# Side-chain swaps in an antibody against ThiS

The target is the thiamine biosynthesis protein ThiS from Planctomycetota. Its site comprises strand residues V37, E39, E62, V64 and R65 and loop residues D41, G42, E43, I44, R60 and F66.

Target sequence: MLSLTINGKKREFAAGLIKATLSSLLDELGINHATIVAEVDGEIIKRQDFDETKLSSGQRIELVRFVGGG

The binder is an antibody Fv, numbered sequentially along each chain.

Starting design: VH: QVQLQESGPGLVKPSETLSLTCTVSGFSVEKHRWHWVRQAPGKGLEWLGVIYGPIATEYNTPFTSRLTISVDTSKNQFSLKLSSVTAADTAVYYCARLNFYTGTHWGQGTLVTVSS VL: EIVLTQSPDFQSVTPKEKVTITCRASQSVDNKLHWYQQKPDQSPKLLIKHASTLESGIPSRFSGSGSGTDFTLTINSLEAEDAATYYCQQSYGVSTTFGQGTKLEIK

The predicted pose of the binder on its target:
């Protein structure tokens, strides 16, 4: 059981989230990795680190979508 | 411990570019989001924009054509450039970190006057 | 854009009395509504975060309530040092906005 706060709302994920990484969370939520900036506990995580960023219950995740352009 | 300090010219001529820098200590500028907010004399607070490290920016709609916010990781600074200024751009400019879970921090503010 | 409308714009208040300031959002901001105090020539000072959480170091006479679109800042038993301008701010998305401000003066 992985319990996270995502964009201010608590979410719980069953043990089926195999890797418990930021990448696997985004895949579970159906979010295109290329379209977002992610913060974990107030720190920005670079897209290249999504696969290696392990998540723990109690963390705060902020996912911010950007639509092309500058 | 965490400090933000605005710096830059206090007087800018109309039609020129207003340029300010915020020097950050206590946090790595590339790992956080950073805001610029201004306040015209006797008026309320006006959000200008935000930058997420060197990755992405979002600007308040009235400023999208004139405002650039950028990061200099080597100096641990982020900056504001506002082009084509008029007297309406005279204000106290604040840099800020606005994270309501891990902490909020404001610079002391710097007055920029746009005058001939 | 999410517009925050504060009420009243100005209030003259007697010390020791209760003061209520409201902030209404043009659409829901959940609990992402924060309150600041600003005195002349100073940076804004955070009082209340997430609608009702008192910031560390802020006197307990300040409290906040509300969610969604309607929010209230309460000063219980006003003190002279509370004369200031108060702003609400929403952080519901990438963009943030401030209310227009409420100026409190002491009678």
């Amino acid at each position: 059981m992985l319990s996270l706060t995502i964009n201010g709302k608590k979410r719980e994920f069953a043990a089926g989230l195999i890797k418990a990484t930021l990448s696997s969370l985004l895949d579970e939520l159906g979010i295109n990795h290329a379209t977002i900036v992610a913060e974990v506990d107030g720190e920005i995580i670079k897209r290249q680190d999504f696969d290696e960023t392990k998540l723990s219950s109690g963390q705060r995740i902020e996912l911010v979508r950007f639509v092309g352009g500058g | 411990q965490v400090q933000l300090q605005e710096s830059g010219p206090g007087l800018v001529k109309p039609s020129e570019t207003l340029s300010l820098t915020c020097t950050v200590s206590g946090f790595s500028v590339e790992k956080h989001r950073w805001h610029w907010v201004r306040q015209a004399p006797g008026k309320g607070l006006e959000w200008l924009g935000v930058i997420y490290g060197p990755i992405a920016t979002e600007y308040n709609t009235p400023f999208t054509s004139r405002l650039t916010i950028s990061v200099d990781t080597s100096k641990n600074q982020f900056s504001l450039k506002l082009s084509s200024v008029t007297a309406a751009d005279t204000a106290v400019y604040y840099c800020a970190r606005l994270n309501f879970y891990t902490g909020t921090h404001w610079g002391q503010g710097t007055l920029v006057t746009v005058s001939s | 854009e999410i517009v925050l409308t504060q009420s009243p714009d100005f209030q003259s208040v007697t010390p020791k009395e209760k003061v209520t300031i409201t902030c209404r959002a043009s659409q829901s901001v959940d609990n992402k509504l924060h309150w600041y105090q600003q005195k002349p020539d100073q940076s804004p000072k955070l009082l209340i975060k997430h609608a009702s959480t008192l910031e560390s170091g802020i006197p307990s006479r300040f409290s906040g309530s509300g969610s969604g679109t309607d929010f209230t800042l309460t000063i219980n038993s006003l003190e002279a040092e509370d004369a200031a301008t108060y702003y609400c701010q929403q952080s519901y998305g990438v963009s943030t906005t401030f209310g227009q401000g409420t100026k409190l003066e002491i009678k």

Every structure and outcome here reflects a computed picture of the interface, and none is measured. Each mutant is made from, and compared with, the parent sequence, meaning the best design so far.

## The heavy chain at the target's loops

Does swapping heavy-chain Y to K at position 101 improve predicted binding?

Result: No, it is a predicted regression. Y101, in CDR-H3, rests against target R60. Lysine puts a positive charge beside that arginine, so repulsion probably replaces favorable packing.

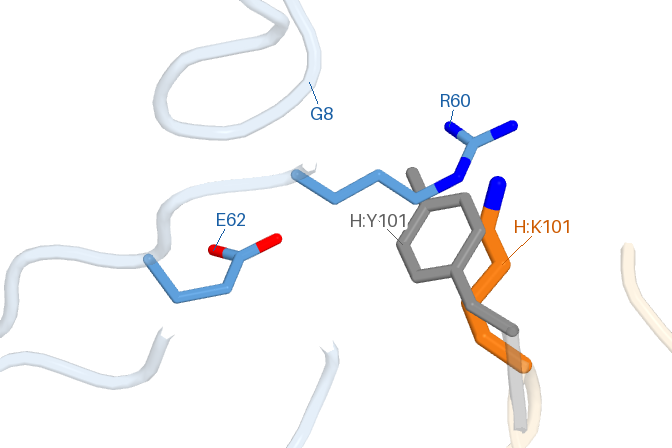
Heavy-chain Y to K at position 101, with the old side chain gray, the new one orange and target G8, R60 and E62 blue. Throughout, dashed lines are the polar contacts of just the one model drawn; only those that persist from model to model count as bonds in the text.

Would heavy-chain H to N at position 32 strengthen the modelled grip on the target?

Result: No, predicted binding stays roughly where it was. H32, in CDR-H1, hydrogen-bonds to the backbone of target G42, whereas asparagine only grazes G42 and I44. Heavy-chain R33 gains packing against target E39, which may offset the lost bond.

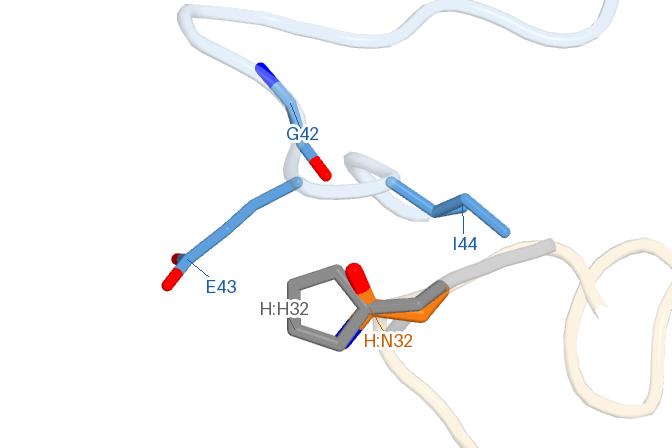
Heavy-chain H to N at position 32, with target G42, E43 and I44.

Is the mutant with heavy-chain R to T at position 97 predicted to be a stronger binder?

Result: No, it is expected to bind about as well. R97, in CDR-H3, only brushes target G42, and threonine makes no lasting contact, so there seems little to lose.

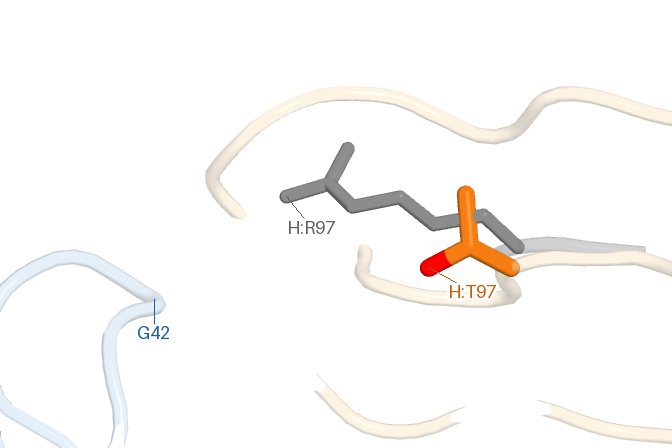
Heavy-chain R to T at position 97, with target G42.

## The hydrophobic patch and its surroundings

True or false: relative to the parent sequence, heavy-chain Y to D at position 52 would favor predicted binding.

Result: False; it is predicted to disfavor binding greatly. Y52, in CDR-H2, lies against target V37, E39, I44, V64 and F66. The mutant cannot be placed reliably on the target, so its contacts are unknown. Aspartate plausibly suffers twice, covering little of this mostly nonpolar patch and bringing negative charge toward E39.

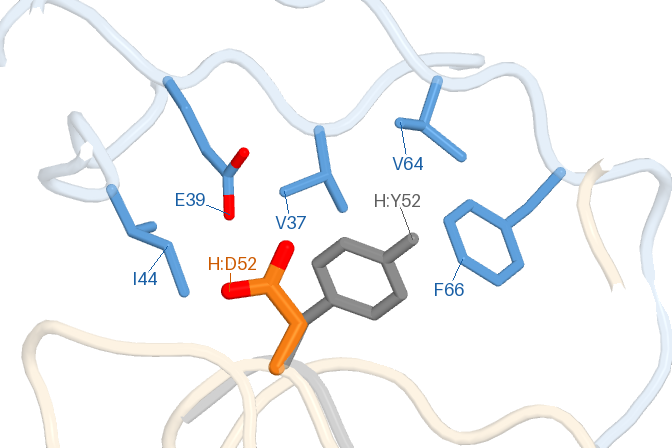
Heavy-chain Y to D at position 52, laid onto the parent sequence's pose, with target V37, E39, I44, V64 and F66.

Does the mutant with heavy-chain S to E at position 28 retain, exceed or fall short of the parent sequence's predicted binding?

Result: It retains the predicted binding. Neither side chain at this CDR-H1 position stays in touch with the target, which probably explains why the added charge is tolerated.

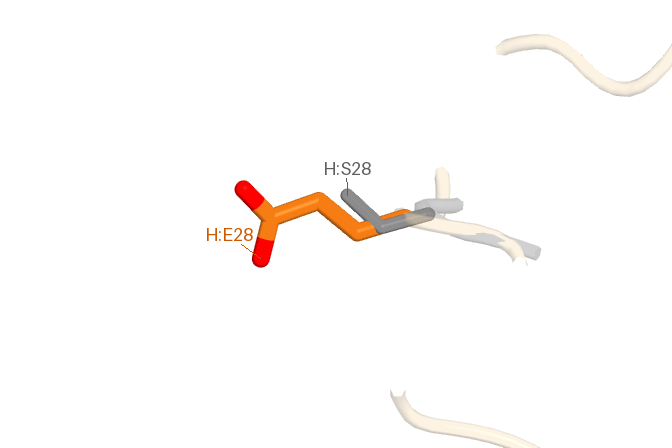
Heavy-chain S to E at position 28, with no target residue close enough to draw.

Does heavy-chain Y to F at position 101 represent an improvement in computed binding?

Result: No; computed binding is neither better nor worse. Phenylalanine leans on target R60 as tyrosine does. Together with the lysine mutant, this suggests that an uncharged ring suits the flat end of the arginine and that the hydroxyl adds little.

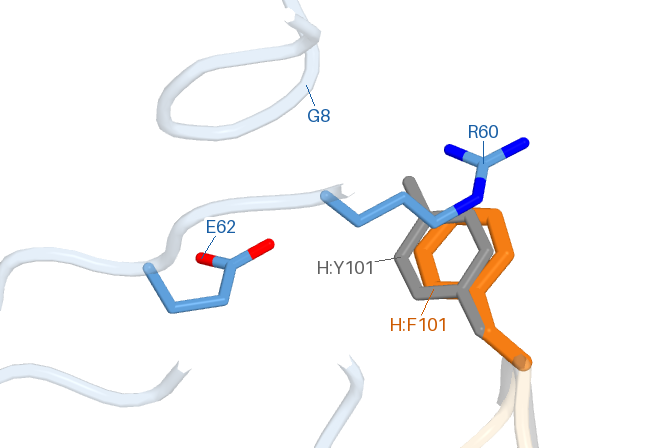
Heavy-chain Y to F at position 101, with target G8, R60 and E62.

Would heavy-chain R to A at position 33 tighten the predicted grip?

Result: No, it weakens the predicted grip. R33, in CDR-H1, forms a salt bridge with target E39. Short, uncharged alanine scarcely reaches target E39 and I44, making the lost charge pair the likely cause.

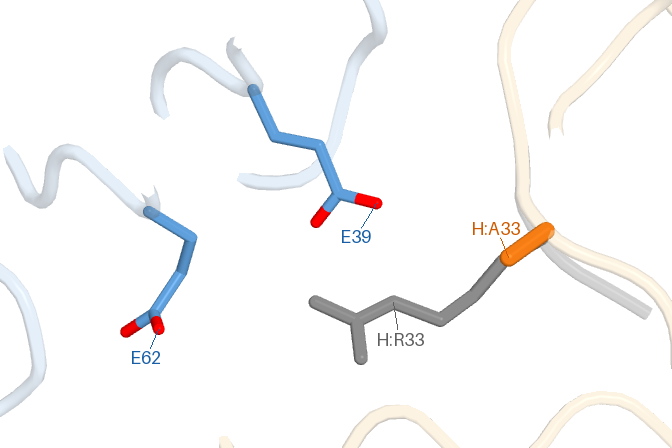
Heavy-chain R to A at position 33, with target E39 and E62.

Is the mutant with heavy-chain K to W at position 31 expected to bind more strongly?

Result: No, it is predicted to be a far weaker binder. K31, in CDR-H1, shares a backbone-to-backbone hydrogen bond with target I44, while the mutant has no dependable modelled placement. Tryptophan has the same backbone atoms, so that bond alone does not explain the drop. Its bulk may keep the loop from seating.

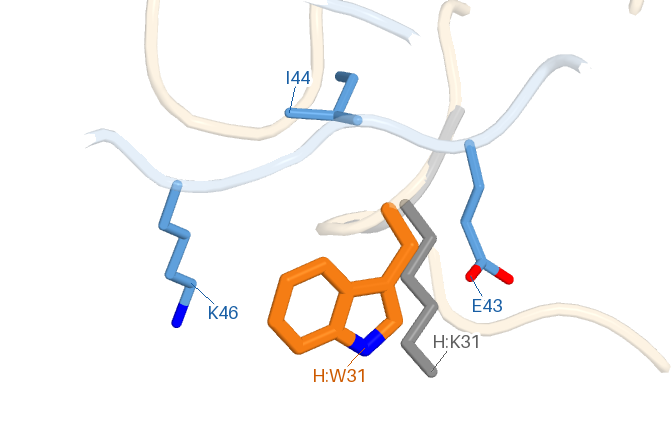
Heavy-chain K to W at position 31, with target E43, I44 and K46.

True or false: heavy-chain Y to F at position 52 would favor modelled binding over the parent sequence.

Result: True, modelled binding improves, and this is the first swap carried forward. Phenylalanine keeps the contacts with target V37, I44, V64 and F66. Packing against target E39 drops out here but returns in later models, so it is a doubtful explanation. More plausibly, a ring without a polar hydroxyl better suits this greasy surface.

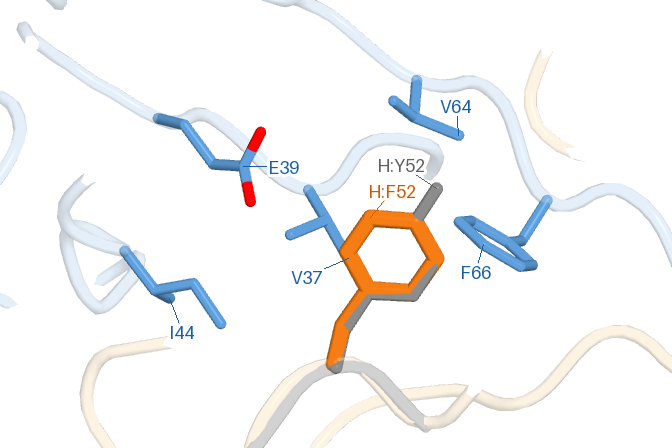
Heavy-chain Y to F at position 52, with target V37, E39, I44, V64 and F66.

## The light-chain edge

Does the mutant with light-chain G to K at position 93 retain, exceed or fall short of the parent sequence's computed binding?

Result: It exceeds it in the prediction, and the swap joins the parent sequence. This CDR-L3 position adjoins light-chain V94, which starts out against target V64 and F66. Yet neither glycine nor lysine touches the target consistently, so the contacts leave the gain unexplained.

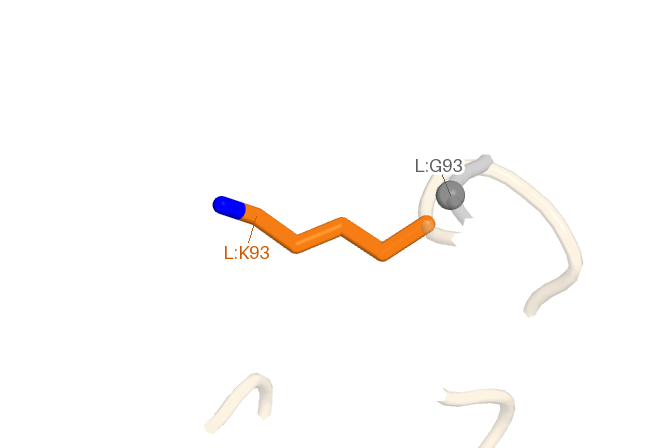
Light-chain G to K at position 93, with no target residue close enough to draw.

## The heavy chain across the strands and loops

Do heavy-chain I to F at position 55 and Y to Q at position 101 together improve predicted binding?

Result: No, the pair is a predicted regression. In CDR-H2, I55 sits against target V37, while phenylalanine meets target I44 instead. Heavy-chain Q101 keeps both the packing and the hydrogen bond that Y101 now makes with target R60. Either the shifted contact at 55 or the missing ring at 101 could be responsible.

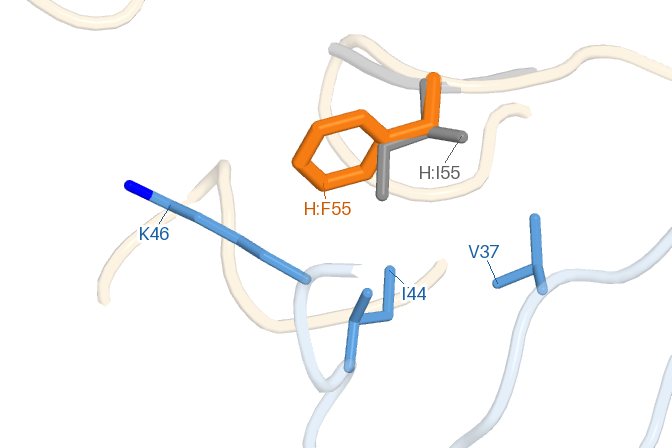
Heavy-chain I to F at position 55, with target V37, I44 and K46.

Would heavy-chain F to L at position 52 with A to I at position 56 strengthen the modelled grip?

Result: No, the modelled grip weakens. Leucine keeps target V37 and V64 but loses E39, I44 and F66. Isoleucine keeps alanine's contact with target F66 and adds V37, and heavy-chain R33 gains packing against target E39. These additions may not make up for the ring's broad coverage, though neither swap is tested alone.

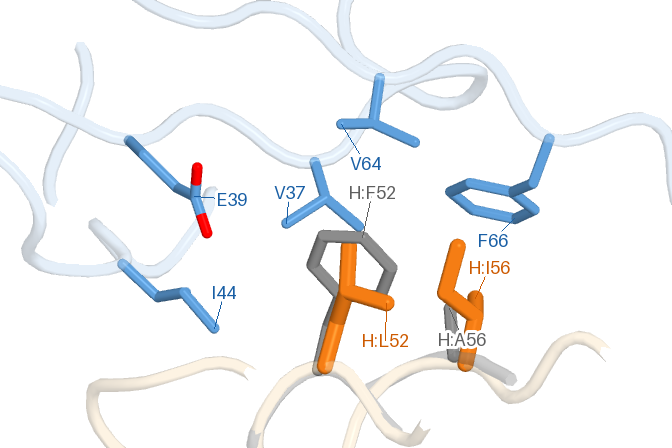
Heavy-chain F to L at position 52 and A to I at position 56, with target V37, E39, I44, V64 and F66.

Is the mutant with heavy-chain T to A at position 57 and E to K at position 58 a stronger predicted binder?

Result: Yes, it is predicted to be stronger, and both CDR-H2 swaps enter the parent sequence. Position 57 only skims target F66 before and after. Glutamate at 58 also barely reaches F66, but lysine lies against that ring and hydrogen-bonds to the backbone of target R65. Its long hydrocarbon stem and terminal amine suit those roles, although the gain can be credited only to the pair.

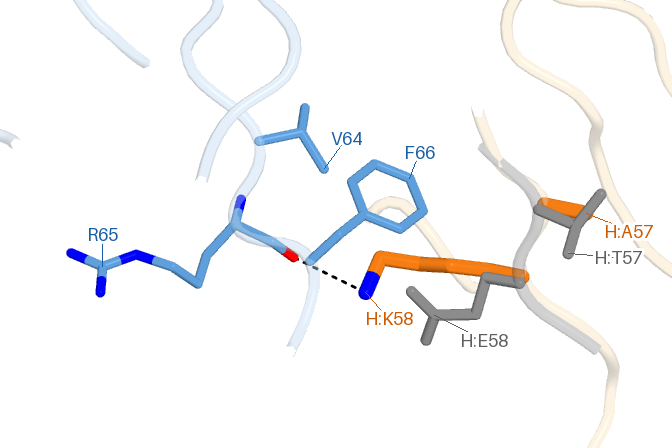
Heavy-chain T to A at position 57 and E to K at position 58, with target V64, R65 and F66.

True or false: relative to the parent sequence, heavy-chain N to Q at position 99 would favor predicted binding.

Result: False; predicted binding is essentially unaffected. N99, in CDR-H3, grazes target G42. The longer glutamine also brushes target E39, apparently too lightly to matter.

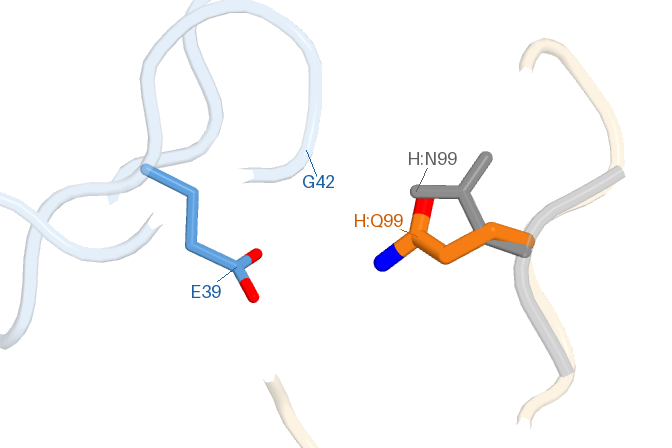
Heavy-chain N to Q at position 99, with target E39 and G42.

Does the mutant with heavy-chain R to K at position 33 and Y to H at position 101 retain, exceed or fall short of the parent sequence's modelled binding?

Result: Its modelled binding falls short. Lysine preserves the salt bridge with target E39, and histidine preserves the hydrogen bond and packing with target R60. Heavy-chain F52 trades contact with target E39 for I44. These contacts do not clearly explain the loss, and either swap could contribute.

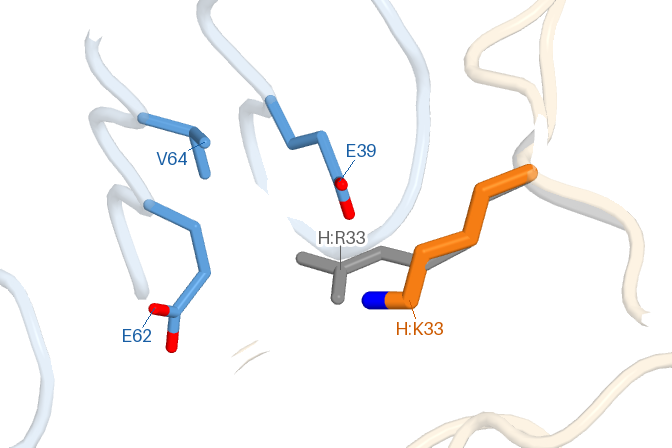
Heavy-chain R to K at position 33, with target E39, E62 and V64.

## The whole interface

The best design carries heavy-chain Y to F at position 52, T to A at position 57 and E to K at position 58, plus light-chain G to K at position 93. Its predicted binding is far better than the starting design's, and its interface is modelled with confidence.

Final design: VH: QVQLQESGPGLVKPSETLSLTCTVSGFSVEKHRWHWVRQAPGKGLEWLGVIFGPIAAKYNTPFTSRLTISVDTSKNQFSLKLSSVTAADTAVYYCARLNFYTGTHWGQGTLVTVSS VL: EIVLTQSPDFQSVTPKEKVTITCRASQSVDNKLHWYQQKPDQSPKLLIKHASTLESGIPSRFSGSGSGTDFTLTINSLEAEDAATYYCQQSYKVSTTFGQGTKLEIK

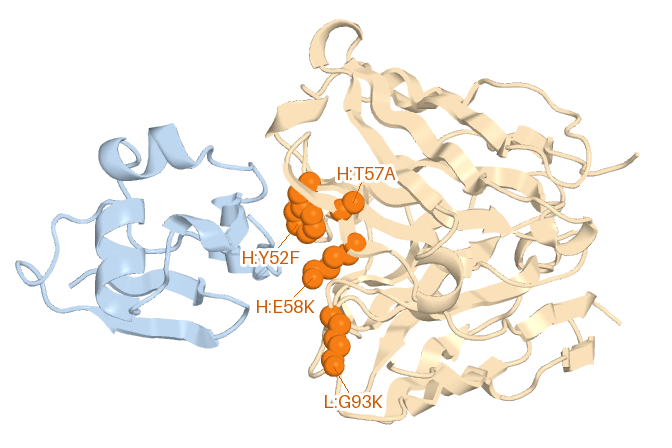
The final complex, with the target pale blue, the binder pale orange and side chains that differ from the start as orange spheres.

What does this target want from a binder?

The predictions favor a nonpolar aromatic ring at heavy-chain position 52, over target V37, V64 and F66, flanked by heavy-chain I55 and A56 and light-chain V94. Around that core, they favor heavy-chain arginine at 33 for target E39, tyrosine or phenylalanine at 101 for target R60, and alanine at 57 paired with a lysine at 58 that reaches target R65 and F66. Heavy-chain K31 and H32 bond to the target's loop backbone, though asparagine is tolerated at 32. Light-chain K93 is favored without an evident contact.

On the heavy chain, the predictions argue most strongly against aspartate at 52 and tryptophan at 31, and also against alanine at 33 and lysine at 101, next to target R60. The double mutants add a less certain caution against giving up the ring at 52, enlarging the side chain at 55, or assuming that residues making the same contacts at 33 and 101 will serve equally well.